The target is a TonB family protein from Brevundimonas sp.

Target sequence: MMLVVAAVLGLVGVQEAAPTPLTPFRDVPWTRSPQVEYPAAALSRGVDRGVVTIDCAVEATGALSDCRTTEDQPAELGFGRMALSAMRQARVDTQRWTQSRVAVRLSFVSSEA

Starting binder: SWEDLITEEDKAIVFETLKPLMEQDGPSDYELVNAFKYPPDKSGNDVLNLSLFDSKTKSHILAVFDLKTKEILDAVKYKGKKLTVKVD

In silico complex, binder last:
């Protein structure tokens, strides 16, 4: 049995690191909180939960930009797209929040009432 | 305001298209109660997530409306469910 040792084939020093997800921050001081709805695609397919982790840059005005989803599960059911739209409309109190980015986790649940 | 996301012409299209679903269980009184814009998809089309509520039956419809094609891409009717989103 011949063992082939895979050398790093010129990928050494050229490999770009994947972006590291930011840990969601508790108690973000929203002046306008993200307003989020349950996606129709998920509900119509009987999916009763979803999770999105998203981080955004905080502008001097408190608006959010450069948003990136780092978790969107289950994928392609609209959870991530809902989160992006909600973050576009949110505002942060920049007198209380001095970090350059904000991170949140959105948990979507459908249950019997 | 979410009301500004949809024109009266497009709203009429939505109601006409959804009419069979709205009336599936008899007379209904649905109103549009929320709209939420998705970011454009890979094709560049804007879509709205629409929430409709019938106060008589306490039934809801969630629908996805393509603002360019004027089509309903997805719709679901539900009742007796609690839909929640927690922001941490």

Every structure and outcome described here is a computed prediction, and none has been measured.

Problem: In round 1, what do Leu83Met and Val85Met do to the binder's fifth strand?

Solution: The modelled interface deteriorates, so the starting design remains the running best. Met83 keeps leucine's contacts with target Tyr38, Leu43 and Ser110, while Met85 adds target Pro34 and Gln35 to valine's Val36, Leu106 and Phe108. Binder Lys81 loses its salt bridge to target Glu112, though binder Asp88 gains one to Arg105. Flexible methionines may fit less snugly than branched side chains.

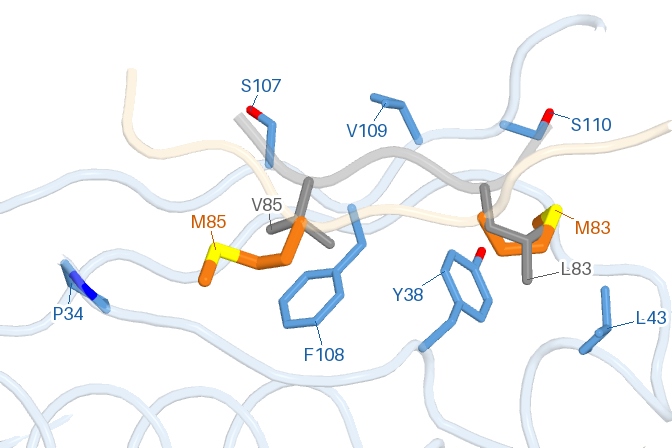
Leu83Met and Val85Met near target Tyr38, Leu43 and Phe108, with old side chains gray, new ones orange and target residues blue. Throughout, dashed lines are the polar contacts of just the one model drawn; the text counts only contacts that most of the models share.

Problem: How do Thr84Ser and Lys86Glu, on the same strand, fare?

Solution: They score below the running best and are dropped. Both positions keep their backbone hydrogen bonds, to target Val109 and Ser107 respectively, but binder Asn34 loses its bond to target Glu37. Serine favors strands less than threonine, which may contribute.

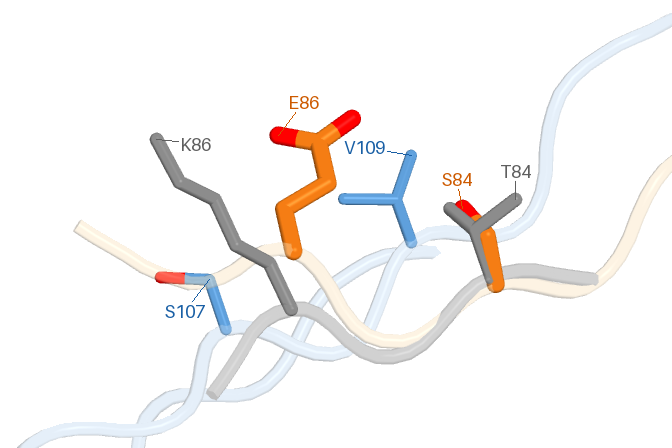
Thr84Ser and Lys86Glu beside target Ser107 and Val109.

Problem: What follows from Lys81Gln and Lys86Gln?

Solution: The pair is predicted to destabilize the complex and is discarded. Gln86 preserves the backbone bond to target Ser107, but neutral Gln81 cannot replace lysine's salt bridge to target Glu112, a plausible cost. Binder Val87 also slips off target Val104 and Leu106.

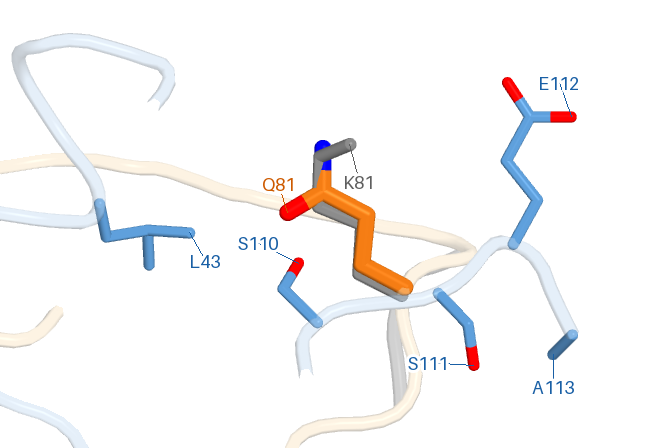
Lys81Gln near target Ser111, Glu112 and Ala113.

Problem: What does Leu62Phe do on the binder's third strand?

Solution: It is expected to hurt, so leucine stays. The ring retains contact with target Ala40 and Leu43 and also reaches target Tyr38. Added contact need not mean better fit, and the extra bulk may crowd this spot.

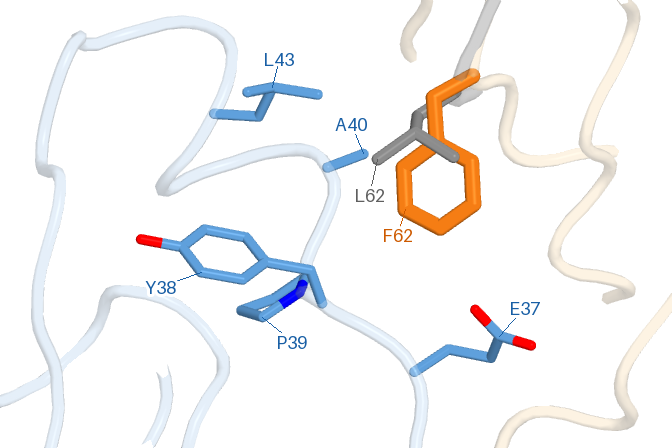
Leu62Phe beside target Tyr38, Ala40 and Leu43.

Problem: Round 5 pairs Asp74Glu, in the fourth strand, with Gly80Asp, in the following loop. What happens?

Solution: The modelled interface improves, giving a new running best. The longer Glu74 keeps the hydrogen bond to target Ser44 and now rests against Ala40 and Ala41, although this model lacks aspartate's salt bridge to Arg45. Asp80 retains glycine's backbone bond to target Ala113. The added packing may help, but the two edits cannot be separated.

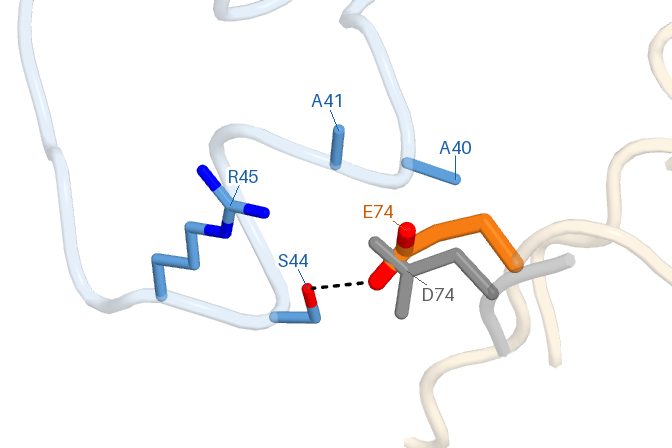
Asp74Glu with target Ala40, Ala41, Ser44 and Arg45.

Problem: How does the first strand take Phe36Gln and Tyr38Phe?

Solution: The design scores level with the running best, and neither edit is kept. Gln36 only grazes target Gln35 and Met82, where phenylalanine packed. Phe38 keeps tyrosine's contacts with target Arg81 and Met82 and adds Ser85, so the hydroxyl appears dispensable.

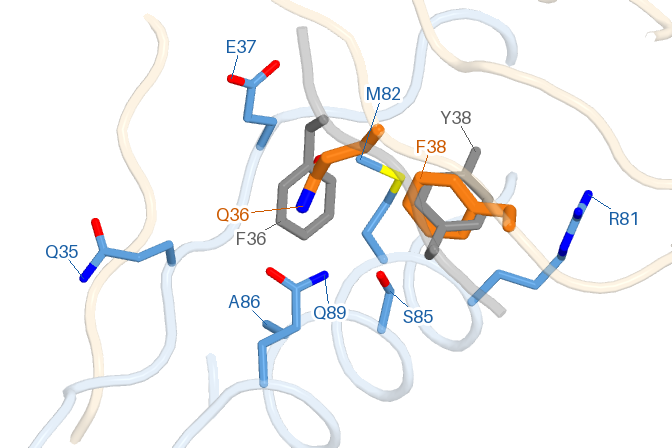
Phe36Gln and Tyr38Phe near target Gln35, Arg81, Met82 and Ser85.

Problem: What is the effect of Leu62Ala?

Solution: It is predicted to stabilize the complex and joins the running best. Alanine still touches target Ala40, and binder Asn49 gains a hydrogen bond to that residue's backbone. Together with the phenylalanine result, this suggests that a small side chain lets the target helix settle more comfortably.

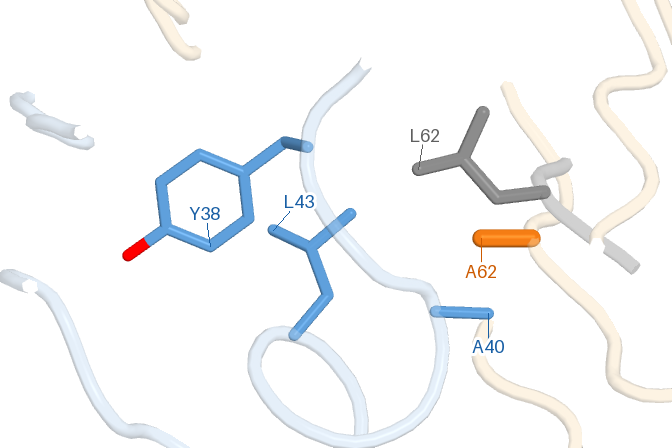
Leu62Ala near target Tyr38, Ala40 and Leu43.

Problem: What does Lys81Ala do on its own?

Solution: The design scores below the running best, so lysine stays. Alanine merely brushes the target's tail, and the salt bridge to Glu112 disappears. This single edit supports the inference from round 3 that the charge pair matters.

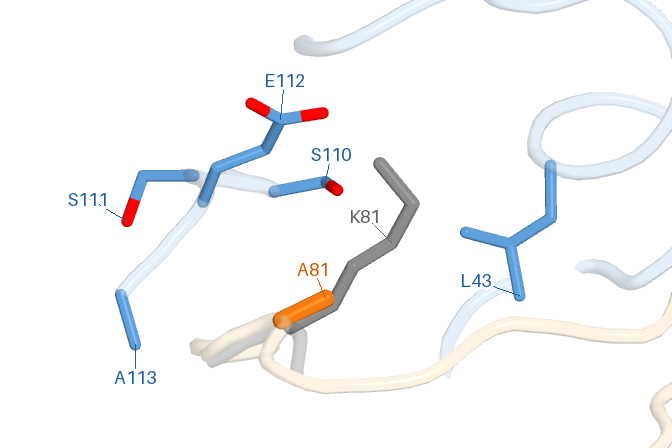
Lys81Ala near target Ser111, Glu112 and Ala113.

Problem: How do Lys37Glu, in the first strand, and Leu83Glu, in the fifth, fare?

Solution: The modelled interface deteriorates sharply, and both are dropped. Glu37 keeps the backbone bond to target Ser85. Glu83 holds on to target Tyr38 but loses Leu43 and Ser110, and binder Asn49 loses its bond to target Ala40. A charge in a hydrophobic patch is the likelier culprit, though it is not tested alone.

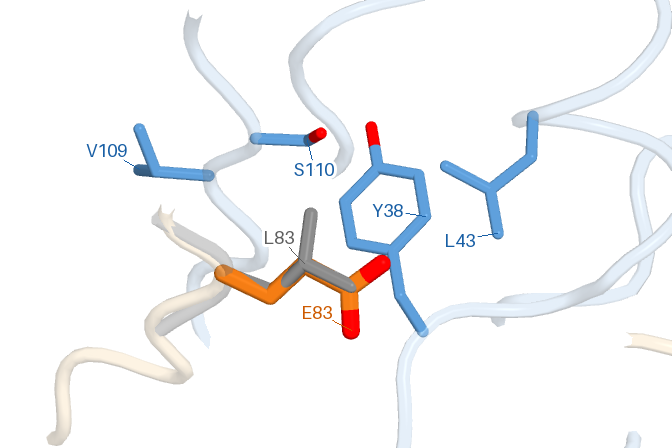
Leu83Glu among target Tyr38, Leu43 and Ser110.

Problem: What comes of Ala62Leu with Val64Ile, both on the third strand?

Solution: They are expected to hurt and are not kept. Leu62 reaches target Leu43 as well as Ala40, and Ile64 presses on Ala40, which valine scarcely met. Again, bulk facing this helix seems unwelcome.

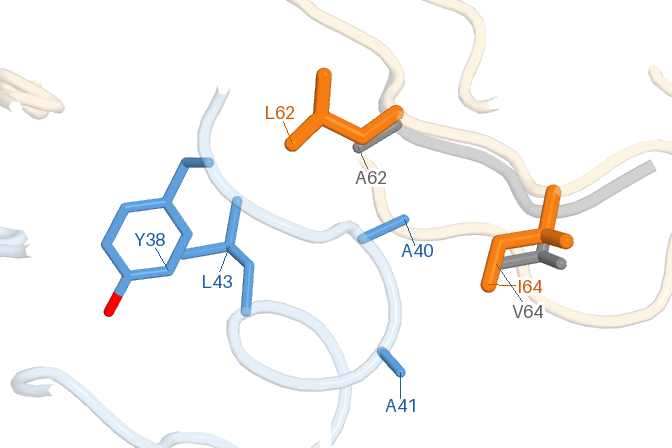
Ala62Leu and Val64Ile facing target Ala40, Ala41 and Leu43.

Problem: What does Phe36Gln do by itself?

Solution: The prediction is essentially unchanged, and phenylalanine stays. The ring lay against target Gln35, Val36, Glu37 and Met82. Glutamine instead hydrogen-bonds to Ser85 and to the backbone of Glu37 and Met82, apparently a fair exchange for the lost packing.

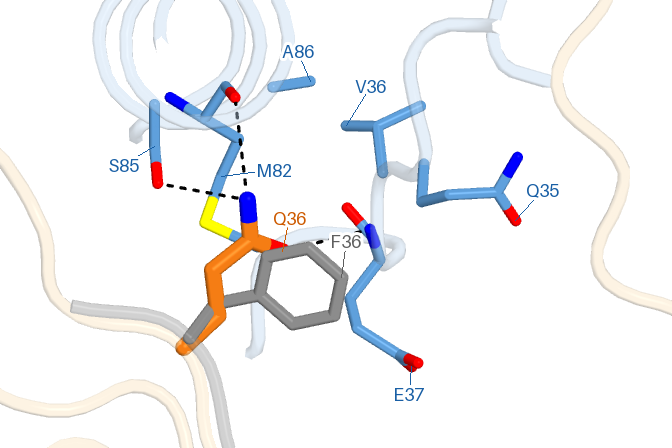
Phe36Gln among target Glu37, Met82 and Ser85.

Problem: How do two loop edits, Lys68Glu and Asp88Gln, play out?

Solution: They make no appreciable predicted difference and are set aside. Neither residue at position 68 steadily touches the target. Gln88 keeps aspartate's bond to target Arg105, which runs backbone to backbone and needs no particular side chain.

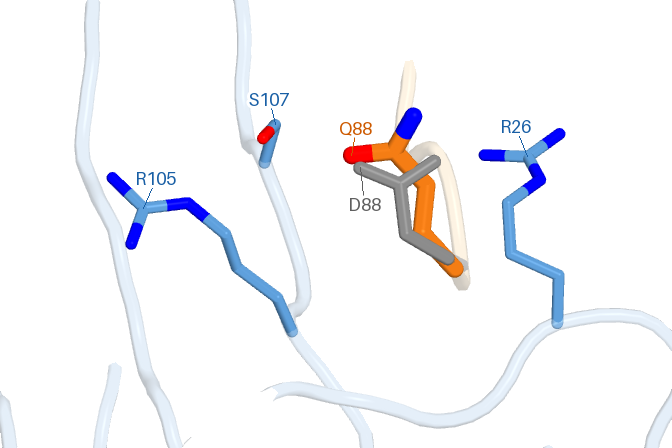
Asp88Gln near target Arg26, Arg105 and Ser107.

Problem: What about Pro39Tyr, in the first strand, with Lys81Asn?

Solution: The design scores far below the running best, which stands. Tyr39 keeps proline's backbone bond to target Arg81 and contacts with Leu84 and Arg88, trading packing on Arg81 for Ser85. Asn81 makes no lasting contact, forfeiting the salt bridge to target Glu112. That fits earlier losses at position 81, but the contacts leave the size of this drop unexplained.

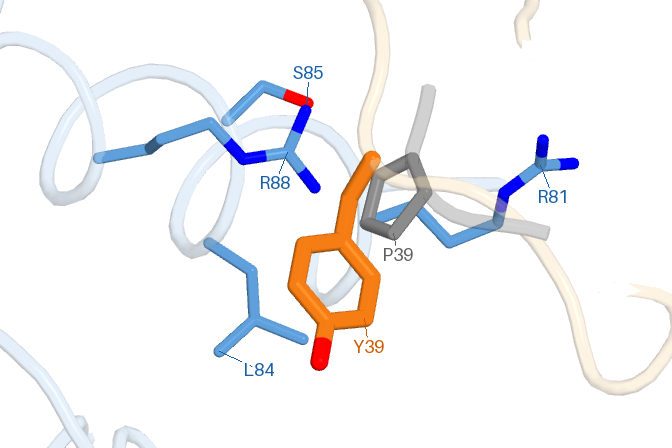
Pro39Tyr beside target Arg81, Leu84, Ser85 and Arg88.

Problem: What follows from Asn49Gln, in the second strand, and Glu74Arg?

Solution: The modelled interface holds steady, and neither is adopted. Gln49 keeps the bond to target Ala40 and adds one to the backbone of target Tyr38. Arg74 still bonds to target Ser44 but puts a positive charge beside Arg45, with which Glu74 pairs in the running best. Gain and repulsion may cancel.

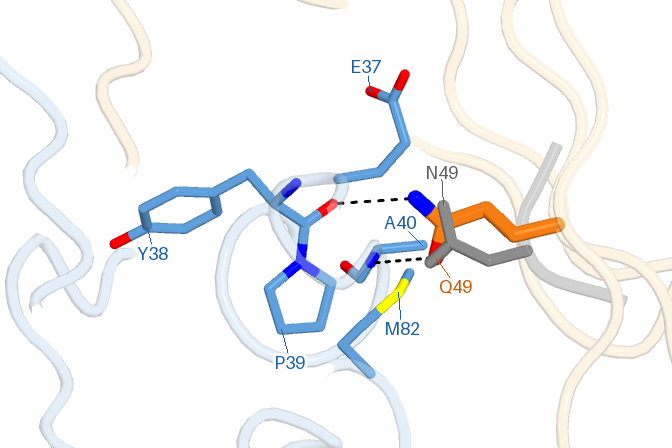
Asn49Gln near target Tyr38, Ala40 and Met82.

Problem: How do Tyr38Phe and Pro39Ile fare together?

Solution: They score about even with the running best and are left out. Phe38 loses target Gly78 but still covers Arg81 and Met82. Ile39, like proline, lies against target Leu84 and Arg88, and adds a backbone bond to Ser85. Proline itself seems unnecessary here.

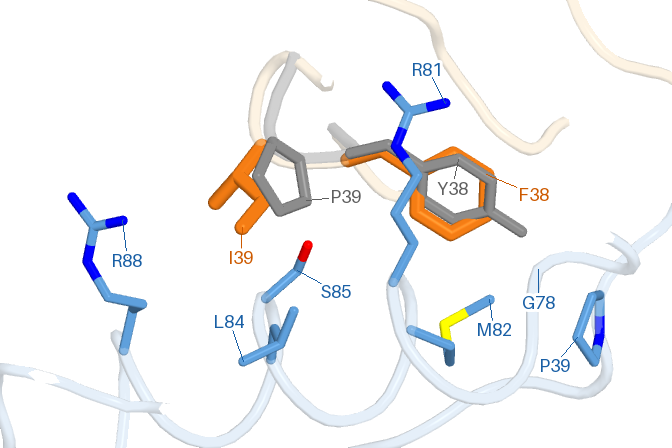
Tyr38Phe and Pro39Ile near target Arg81, Met82, Leu84 and Arg88.

Problem: What is the effect of Ala62Val with Val85Tyr?

Solution: The pair is predicted to destabilize the complex severely and is discarded. Val62 adds contact with target Leu43, where extra bulk has fared poorly. Tyr85 keeps target Val36 and Phe108 but loses Leu106, perhaps because its ring is too large for the groove. Binder Asp41 also loses its salt bridge to target Arg81.

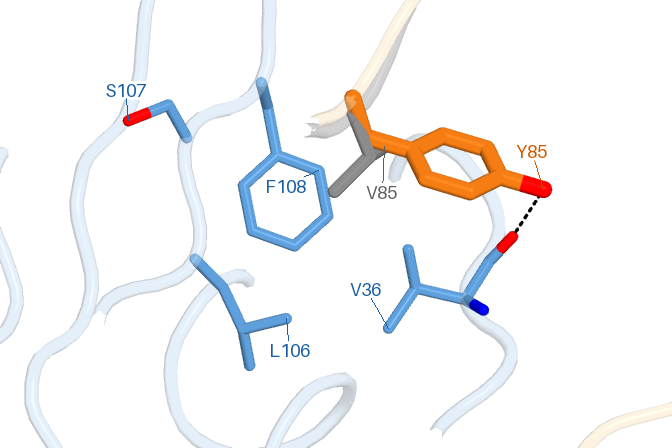
Val85Tyr beside target Val36, Leu106 and Phe108.

Problem: What do Ser28Ala, in a loop, and Pro40Ser, in the first strand, do?

Solution: They are expected to help, and both enter the running best. Position 28 has no steady target contact, and position 40 only skims target Arg81, before and after. Binder Asp41 gains contact with target Glu76 and binder Val87 with target Pro34, while backbone bonds to target Arg81 and Ser85 disappear. These contacts do not clearly explain the gain.

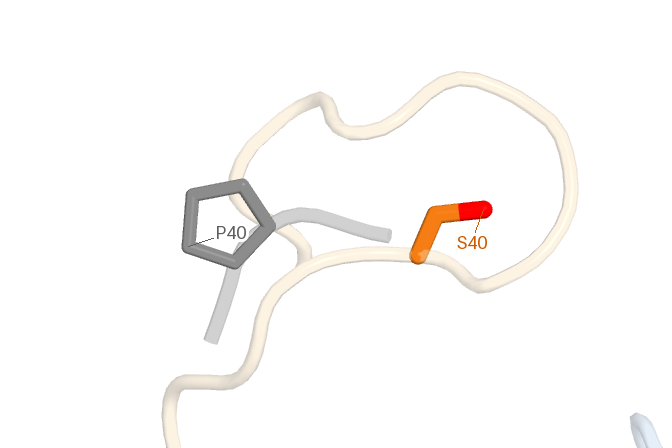
Pro40Ser, with the old binder laid onto the new pose and no target residue close enough to draw.

Problem: What happens with Asp80Tyr and Val85Ile?

Solution: The predicted result is a tie, so the running best stands. Tyr80 keeps the backbone bond to target Ala113. Ile85 retains target Val36 and Phe108 and also reaches Glu37, suggesting that a slightly larger branched side chain still fits.

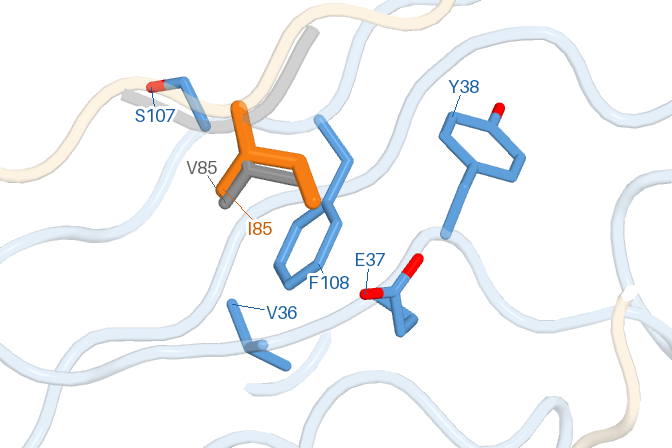
Val85Ile beside target Val36, Glu37 and Phe108.

The best design overall comes from round 17. It carries Ser28Ala, Pro40Ser, Leu62Ala, Asp74Glu and Gly80Asp, and scores far above the start, with a confidently predicted interface.

Final binder: SWEDLITEEDKAIVFETLKPLMEQDGPADYELVNAFKYPSDKSGNDVLNLSLFDSKTKSHIAAVFDLKTKEILEAVKYKDKKLTVKVD

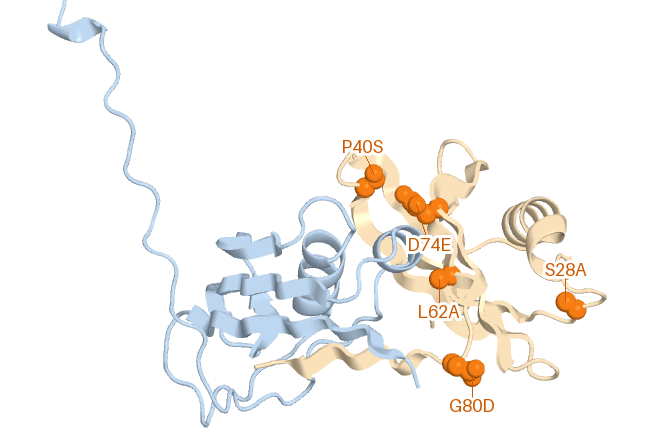
The final complex, with the target pale blue, the binder pale orange and side chains that differ from the start as orange spheres.

For this target, the predictions favor a binder strand paired with target residues 105 to 113 through the backbone of binder positions 80, 82, 84, 86 and 88. Between these, they favor lysine at 81 for target Glu112, leucine at 83 against target Tyr38 and Leu43, and valine or isoleucine at 85 against target Val36 and Phe108.

Facing the target helix around Ala40, they favor alanine at binder position 62, with Asn49 bonding to the target backbone and Glu74 reaching target Ser44 and Arg45. Binder positions 36, 38 and 39, along the helix bearing target Met82, are more forgiving: 36 accepts phenylalanine or glutamine, 38 tyrosine or phenylalanine, and 39 proline or isoleucine.

The predictions disfavor bulk at binder position 62 and loss of the positive charge at 81. Less certainly, since these were tried only in pairs, they warn against an acid at 83, tyrosine at 85, and methionines at both.